# Fitting a nanobody to an archaeal CRM domain

A surface that mixes hydrocarbon and charge poses a problem for any binding partner: it must cover the nonpolar side chains without burying charged groups unpaired. The target here, a CRM domain-containing protein from Archaea, presents such a surface, with leucines and valines set among lysines, arginines and aspartates.

Target sequence: MMDKVVLGRLALDIPVSVQVGKNGISDALLKELGILLKKRKLIKVRLLRSFLGTSEKKETIEHLATVTQSQVVFARGNTFALYREKL

Starting nanobody: QVQLVESGGGSVQAGGSLRLSCAASGQTSSVKVYGWFRQAPGKEREGVAALRVRGGDAYYADSVKGRFTVSLDNAKNTVYLQMNSLKPEDTALYYCAAFGLRIYAGGEIDIIAYWGQGTQVTVSA

Predicted starting complex, target first:
Amino acid sequence: MMDKVVLGRLALDIPVSVQVGKNGISDALLKELGILLKKRKLIKVRLLRSFLGTSEKKETIEHLATVTQSQVVFARGNTFALYREKL
Amino acid sequence: QVQLVESGGGSVQAGGSLRLSCAASGQTSSVKVYGWFRQAPGKEREGVAALRVRGGDAYYADSVKGRFTVSLDNAKNTVYLQMNSLKPEDTALYYCAAFGLRIYAGGEIDIIAYWGQGTQVTVSA
Repeated sequence: MMDKVVLGRLALDIPVSVQVGKNGISDALLKELGILLKKRKLIKVRLLRSFLGTSEKKETIEHLATVTQSQVVFARGNTFALYREKL
Repeated sequence: QVQLVESGGGSVQAGGSLRLSCAASGQTSSVKVYGWFRQAPGKEREGVAALRVRGGDAYYADSVKGRFTVSLDNAKNTVYLQMNSLKPEDTALYYCAAFGLRIYAGGEIDIIAYWGQGTQVTVSA
């Protein structure tokens, strides 16, 4: 659907809001993502190399989208964007 | 507000070319992405091409790759869709769309979309 393509292109024009580093996927991170998605709908996340040395990138992106009830609209390199429609 | 007015549609035989234009007016500085969409009778509207204003990144649907080119004339605020090697299956009502981000006090972000009225393209065998 073109909505995903448009959202992915819009995500190129926003800054990274969240970085995932050596502390990994914590409850605090998930809470932060939920708050940001509720407020902004579209956020960009970067997986730092300190995280990626111990985890698979694609599986992590899909997991975060699932637990935050959001859609992956962009993934390039170590950066991806999540979108969640408010309501 | 952004207004979009499409033009350049018409009838052409298969193998021919058309160039669609979309004149944008109003608060066009807020637009981040322009898109071309199409809808054939009895089908859902589908994306054809998208152009990111900053950087000029373009996306094309697989069905039109290599045949269609999207471009922007910033001086005229006009988006173009050059359609070459047209096929009967390209027959549709073609829409221009503009997408932007609105940031509210408090940090909330909305995605804003504006649509044109559409221009008909008919490709005969």

All structures and binding effects described here come from computation, not measurement. Residues are numbered sequentially along each chain, not by an antibody scheme. Each mutant is made from, and compared with, the best design so far, called the template.

At the start, the nanobody's V33 in CDR1 and F99, L101 and I111 in CDR3 gather around the target's helical L10. Its CDR2 meets target L12 and D13, while another stretch of CDR3 runs along target K39, R40 and K41.

## Y59->N

This CDR2 edit is predicted to boost binding. Tyrosine rests on target M2 and V5; asparagine hydrogen-bonds to the V5 backbone and packs against V5 and R9. The smaller side chain may let the helix settle closer, since the binder's F37, G47 and A50 gain contacts with target V6, D3 and V5, respectively. Some contacts disappear, including a backbone hydrogen bond from binder I109 to target K39. The mutant becomes the template.

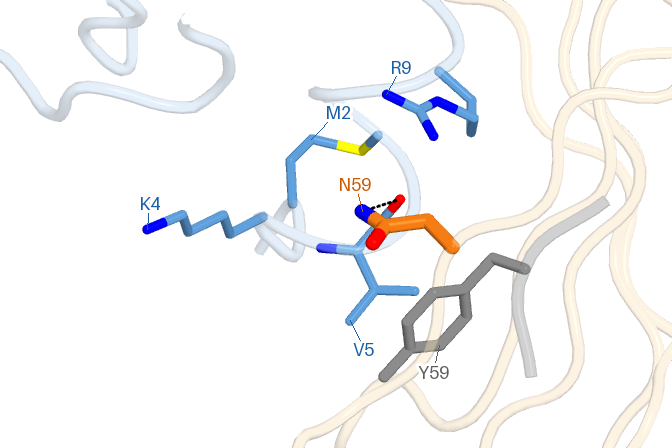
Y59->N near target M2, K4, V5 and R9, with the old side chain gray, the new one orange and target residues blue. In every panel, a dashed line is a polar contact in that particular model; some don't hold up in repeat predictions, and the text doesn't count them.

## R52->K

Lysine at this CDR2 position is predicted to diminish binding. It preserves the salt bridge with target D13 and the packing on L12, but loses the hydrogen bond to the L12 backbone. Arginine's broad guanidinium group can probably serve both partners at once, as a single amine cannot. R52 stays.

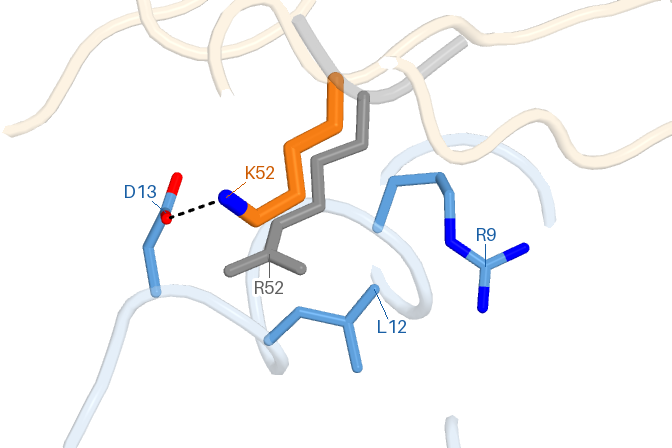
R52->K beside target R9, L12 and D13.

## I111->M

Predicted binding diminishes with this CDR3 edit. Isoleucine packs on target M2 and L10, and methionine reaches L7 and Y83 as well. The wider contact does not explain the loss, though ordering a flexible side chain may carry a cost. I111 is retained.

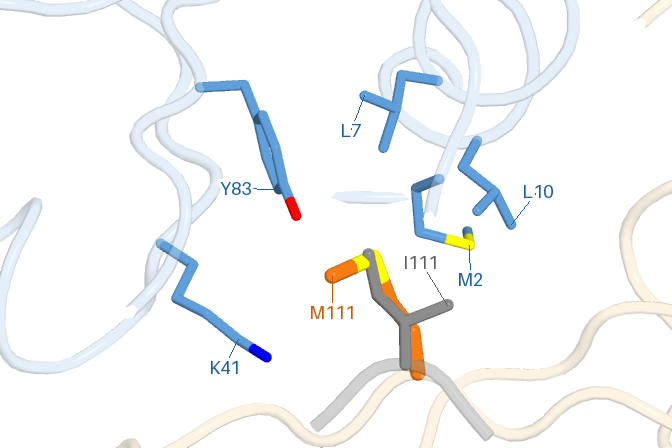
I111->M among target M2, L7, L10, K41 and Y83.

## D57->Y

This CDR2 edit leaves predicted binding about the same. Tyrosine leans on target L12 just as aspartate does, and its ring finds no new partner. The template stands.

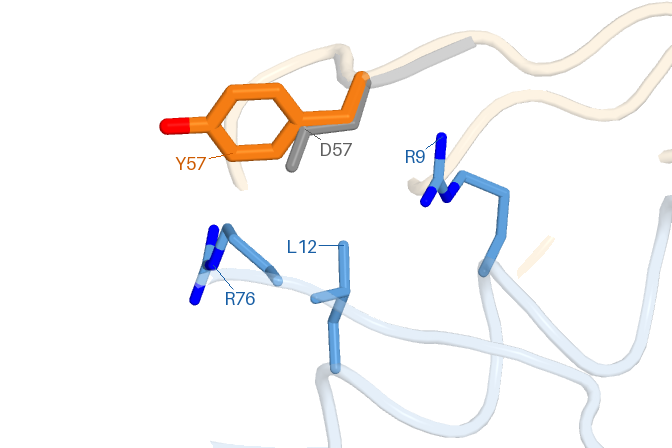
D57->Y near target R9, L12 and R76.

## N59->V, G106->L and D110->P

Together these edits are predicted to diminish binding sharply. The complex cannot be modelled reliably, so the new contacts are unknown. Valine lacks the amide with which N59 bonds to the target V5 backbone. In CDR3, leucine replaces a glycine whose backbone bonds to target K39, and proline constrains a position that only grazes K41. Any of these could be responsible, and none is kept.

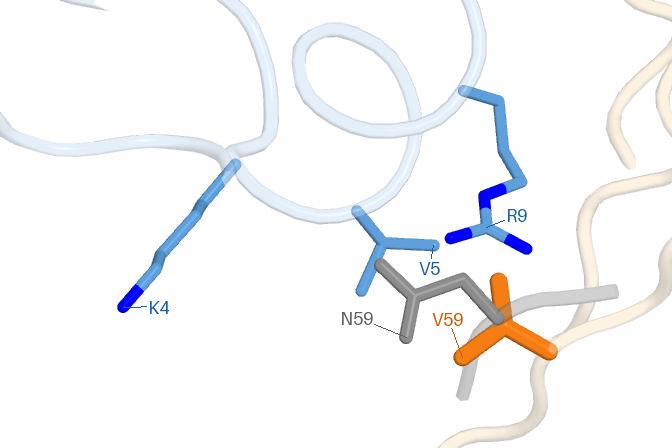
N59->V, one of this mutant's edits, near target K4, V5 and R9.

## I109->L

Exchanging isomers in CDR3 is predicted to boost binding. Both pack on target R40, but leucine also restores the backbone-to-backbone hydrogen bond with K39. Moving the branch away from the main chain may make that bond easier to form in this template. L109 is carried forward.

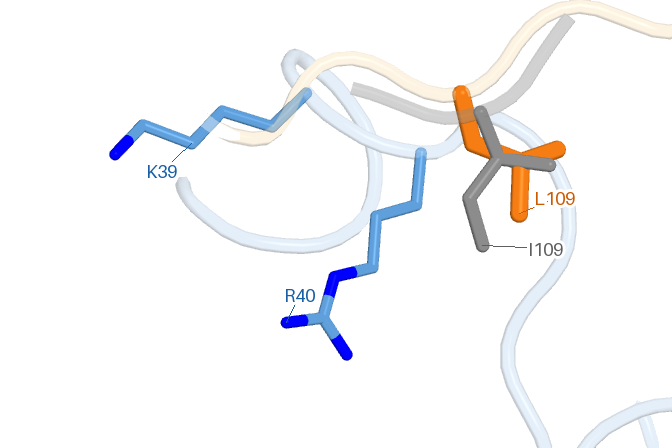
I109->L beside target K39 and R40.

## D57->M

Methionine makes little difference to predicted binding. It trades aspartate's packing on target L12 for glancing contact with R9, L12 and R76. Added hydrophobicity alone seems to offer little here, and D57 remains.

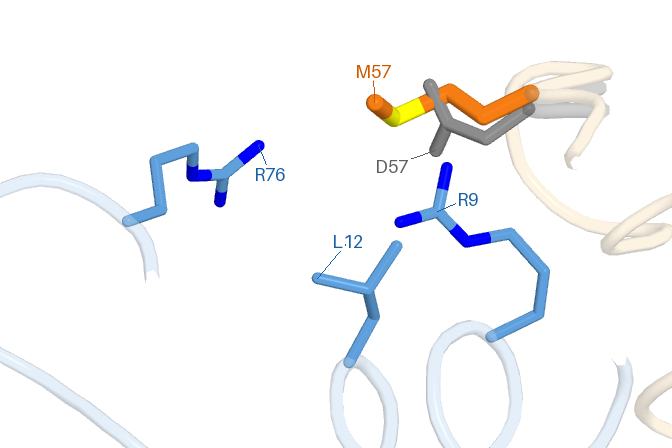
D57->M near target R9, L12 and R76.

## G56->E

Predicted binding is essentially unchanged by this CDR2 edit. Neither residue makes lasting contact with the target, so the new charge has no steady partner. The edit is set aside.

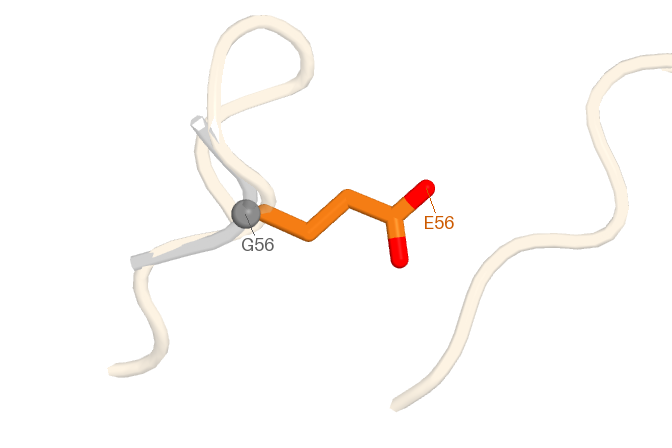
G56->E, with no target residue close enough to be drawn.

## D57->N, L101->Q and G106->S

This mutant is predicted to diminish binding greatly. N57 still packs on target L12, and S106, like the template's glycine, only brushes K39. The clearest change is at binder position 101, where leucine's packing on target L10 gives way to faint contact with L10, I14 and L42. A polar amide plausibly suits that nonpolar patch poorly, although its effect is not isolated. The template is unchanged.

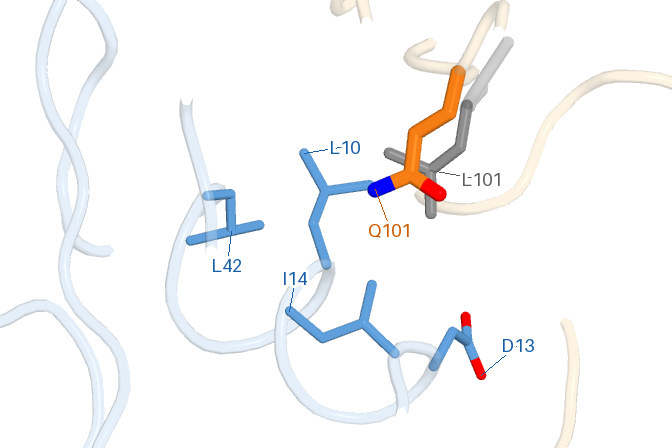
L101->Q, one of this mutant's edits, among target L10, D13, I14 and L42.

## A58->V

Valine here in CDR2 is predicted to be about neutral. The position hydrogen-bonds to target R9 through its backbone, which either residue can supply. A58 stays.

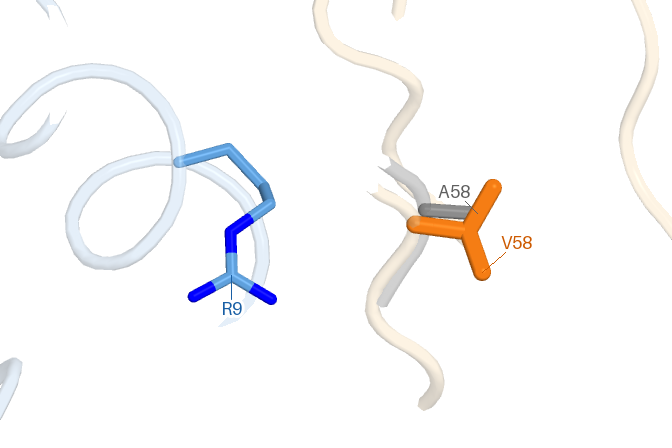
A58->V beside target R9.

## L109->P, D110->S and I111->Q

Rewriting this CDR3 segment is predicted to diminish binding steeply. Proline, which has no backbone NH, loses the hydrogen bond with target K39 and only skims P15 and R40. Serine gives up the salt bridge to K41, and glutamine keeps M2 but loses L10. A new salt bridge from binder E108 to target R40 apparently cannot compensate. The blame cannot be apportioned, and all three edits are dropped.

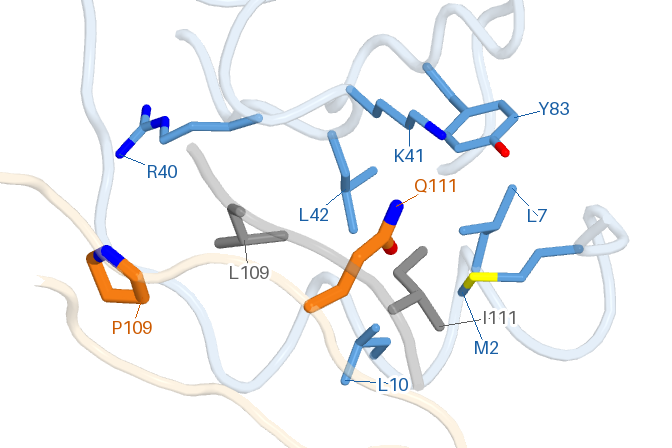
I111->Q and L109->P near target M2, L10, R40, K41 and L42.

## L109->D

Aspartate is predicted to diminish binding. The backbone bond with target K39 and the packing on R40 fade to slight contact, and binder E108 slips off K39. Despite the positive charges nearby, no salt bridge forms at the edited position, which seems better served by leucine lying against the arginine. L109 remains.

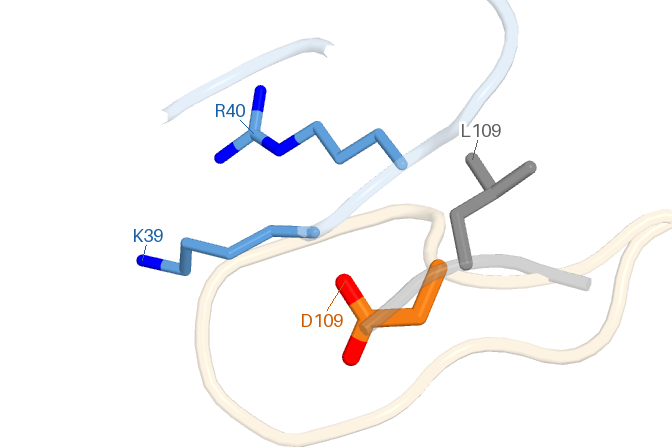
L109->D beside target K39 and R40.

## D57->E, I103->N and E108->Y

The combination is predicted to boost binding. Glutamate, one methylene longer than aspartate, keeps the packing on target L12 and reaches R76 to form a salt bridge. In CDR3, asparagine hydrogen-bonds to target R40 from a position that had no steady contact. Tyrosine maintains the packing on K39 while giving up a salt bridge with K86. The new polar pairs may explain the gain, but no single edit can be credited. This mutant becomes the template.

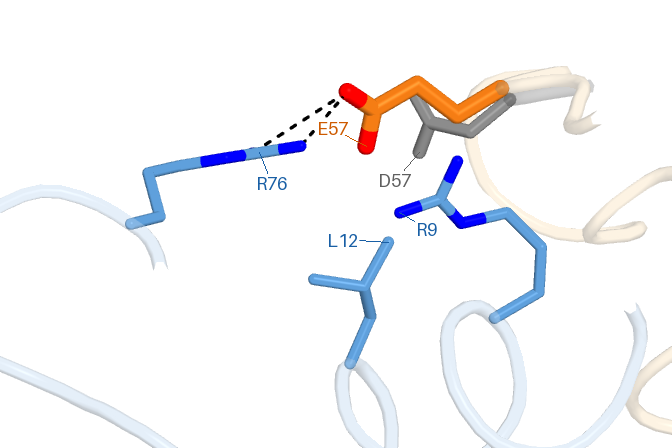
D57->E, one of this mutant's edits, near target R9, L12 and R76.

## G56->E

On the new template, this edit leaves predicted binding about level. Binder R52 gains packing on target R9, but position 56 itself still has no steady contact. Glycine stays.

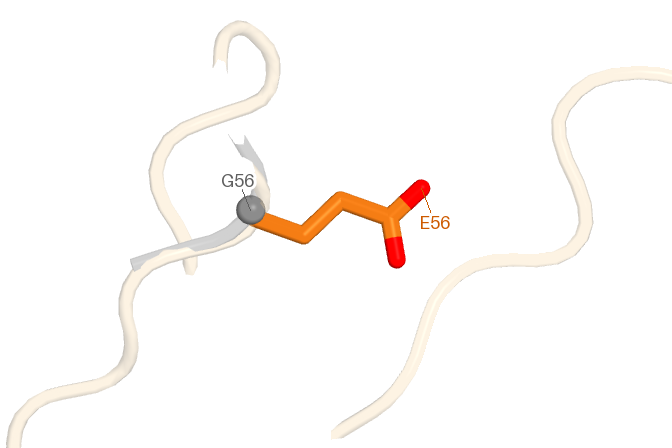
G56->E on the new template, with no target residue near enough to show.

## A50->D, L101->D and Y108->E

These edits are predicted to diminish binding severely, and no dependable bound arrangement emerges. In the template, A50 of CDR2 packs on target V5 and V6, L101 on L10 and D13, and Y108 on K39. The aspartates would put charge against hydrocarbon, and D101 could also repel target D13. These are likelier causes than E108, which earlier templates carry, but the mutant cannot separate them. It is discarded.

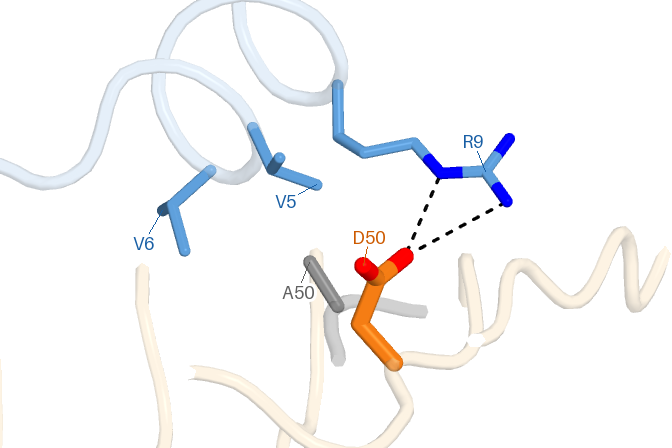
A50->D, one of this mutant's edits, near target V5, V6 and R9.

## F99->W

Enlarging this CDR3 ring is predicted to diminish binding. Tryptophan keeps target V6 and L10 but loses M2. In the binder's framework, F37 shifts from target D3 and V6 to M2, and G47 loses its backbone bond to D3. The indole may be too bulky for the helix to seat as before. F99 is retained.

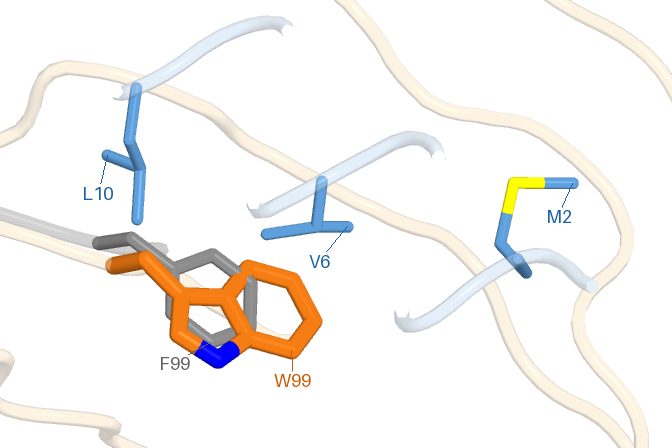
F99->W against target M2, V6 and L10.

## G106->W, L109->I and I111->W

Predicted binding diminishes markedly in this mutant. W106 loses glycine's backbone bond to target K39 and finds no stable partner. I109 also loses its bond with K39, while W111 touches the same M2 and L10 as isoleucine. Binder N103 lets go of target R40, suggesting that the loop is displaced, though which edit moves it is unclear. None is adopted.

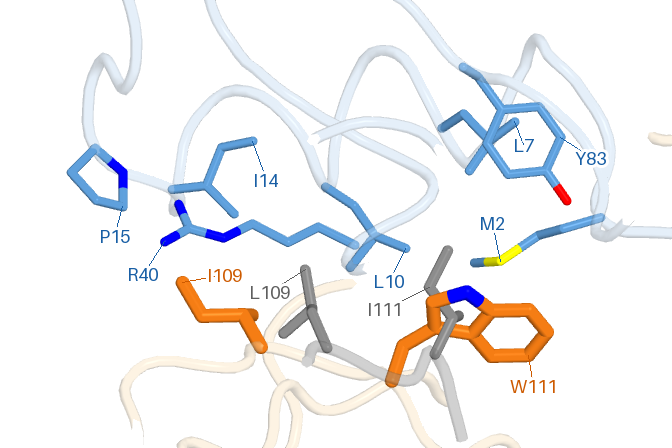
I111->W and L109->I near target M2, L10, I14, P15 and R40.

## N59->Y, Y108->G and L109->T

A large drop in binding is predicted for this mutant. Tyrosine loses the hydrogen bond to target V5 and packs only on R9. CDR3 shifts away from target K39: G108 bonds to S17, and T109 packs on I14 and L42 and pairs with the backbone of K41 and L42. Meanwhile, binder R52 and E57 lose their hydrogen bond and packing, respectively, at target L12. The new CDR3 contacts apparently do not repay these losses, and the template stands.

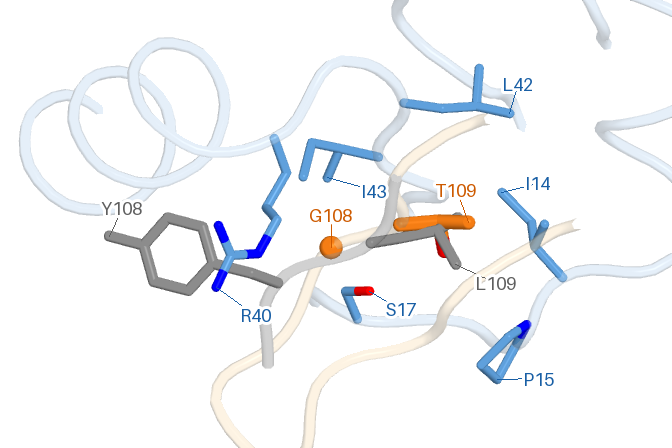
L109->T and Y108->G near target I14, P15, S17, R40 and L42, with the old binder laid onto the new pose.

## The final design

The best design carries Y59->N, I109->L, D57->E, I103->N and E108->Y. Its interface is modelled with confidence, and it is predicted to bind far better than the starting nanobody.

Final sequence: QVQLVESGGGSVQAGGSLRLSCAASGQTSSVKVYGWFRQAPGKEREGVAALRVRGGEANYADSVKGRFTVSLDNAKNTVYLQMNSLKPEDTALYYCAAFGLRNYAGGYLDIIAYWGQGTQVTVSA

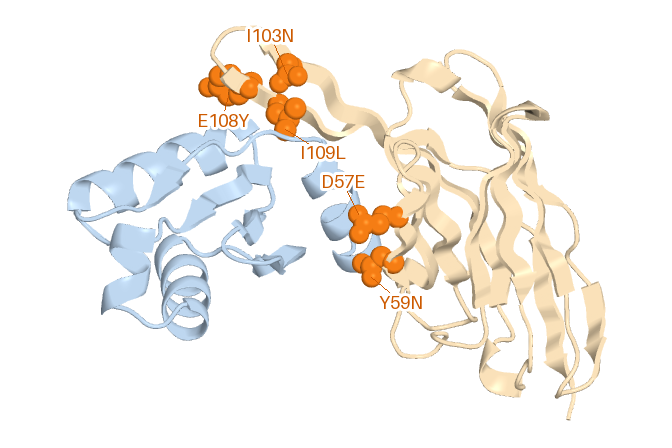
The whole final complex, with the target pale blue, the binder pale orange and side chains that differ from the start as orange spheres.

## What this target wants

Against target M2, V5, V6 and L10, the predictions favor closely fitted nonpolar side chains: binder V33, F37, A50, F99, L101 and I111. Tryptophan at 99 and methionine at 111 each fare worse, and every mutant that puts a polar residue at 50, 101 or 111 fares far worse, though always alongside other edits.

Around that core, they favor polar groups with the right reach: binder N59 for the target's V5 backbone, and R52, rather than lysine, for its L12 backbone and D13. Binder E57, N103 and Y108, facing target R76, R40 and K39, are supported as a set. Binder positions 56 and 58 tolerate the substitutions tried.

Along target K39 and R40, the predictions favor preserving the CDR3 backbone hydrogen bonds, with leucine at binder position 109 and, less certainly, glycine at 106. They argue against aspartate at 109, despite its basic neighbors, and against adding bulk or charge where it finds no partner and disturbs an existing contact.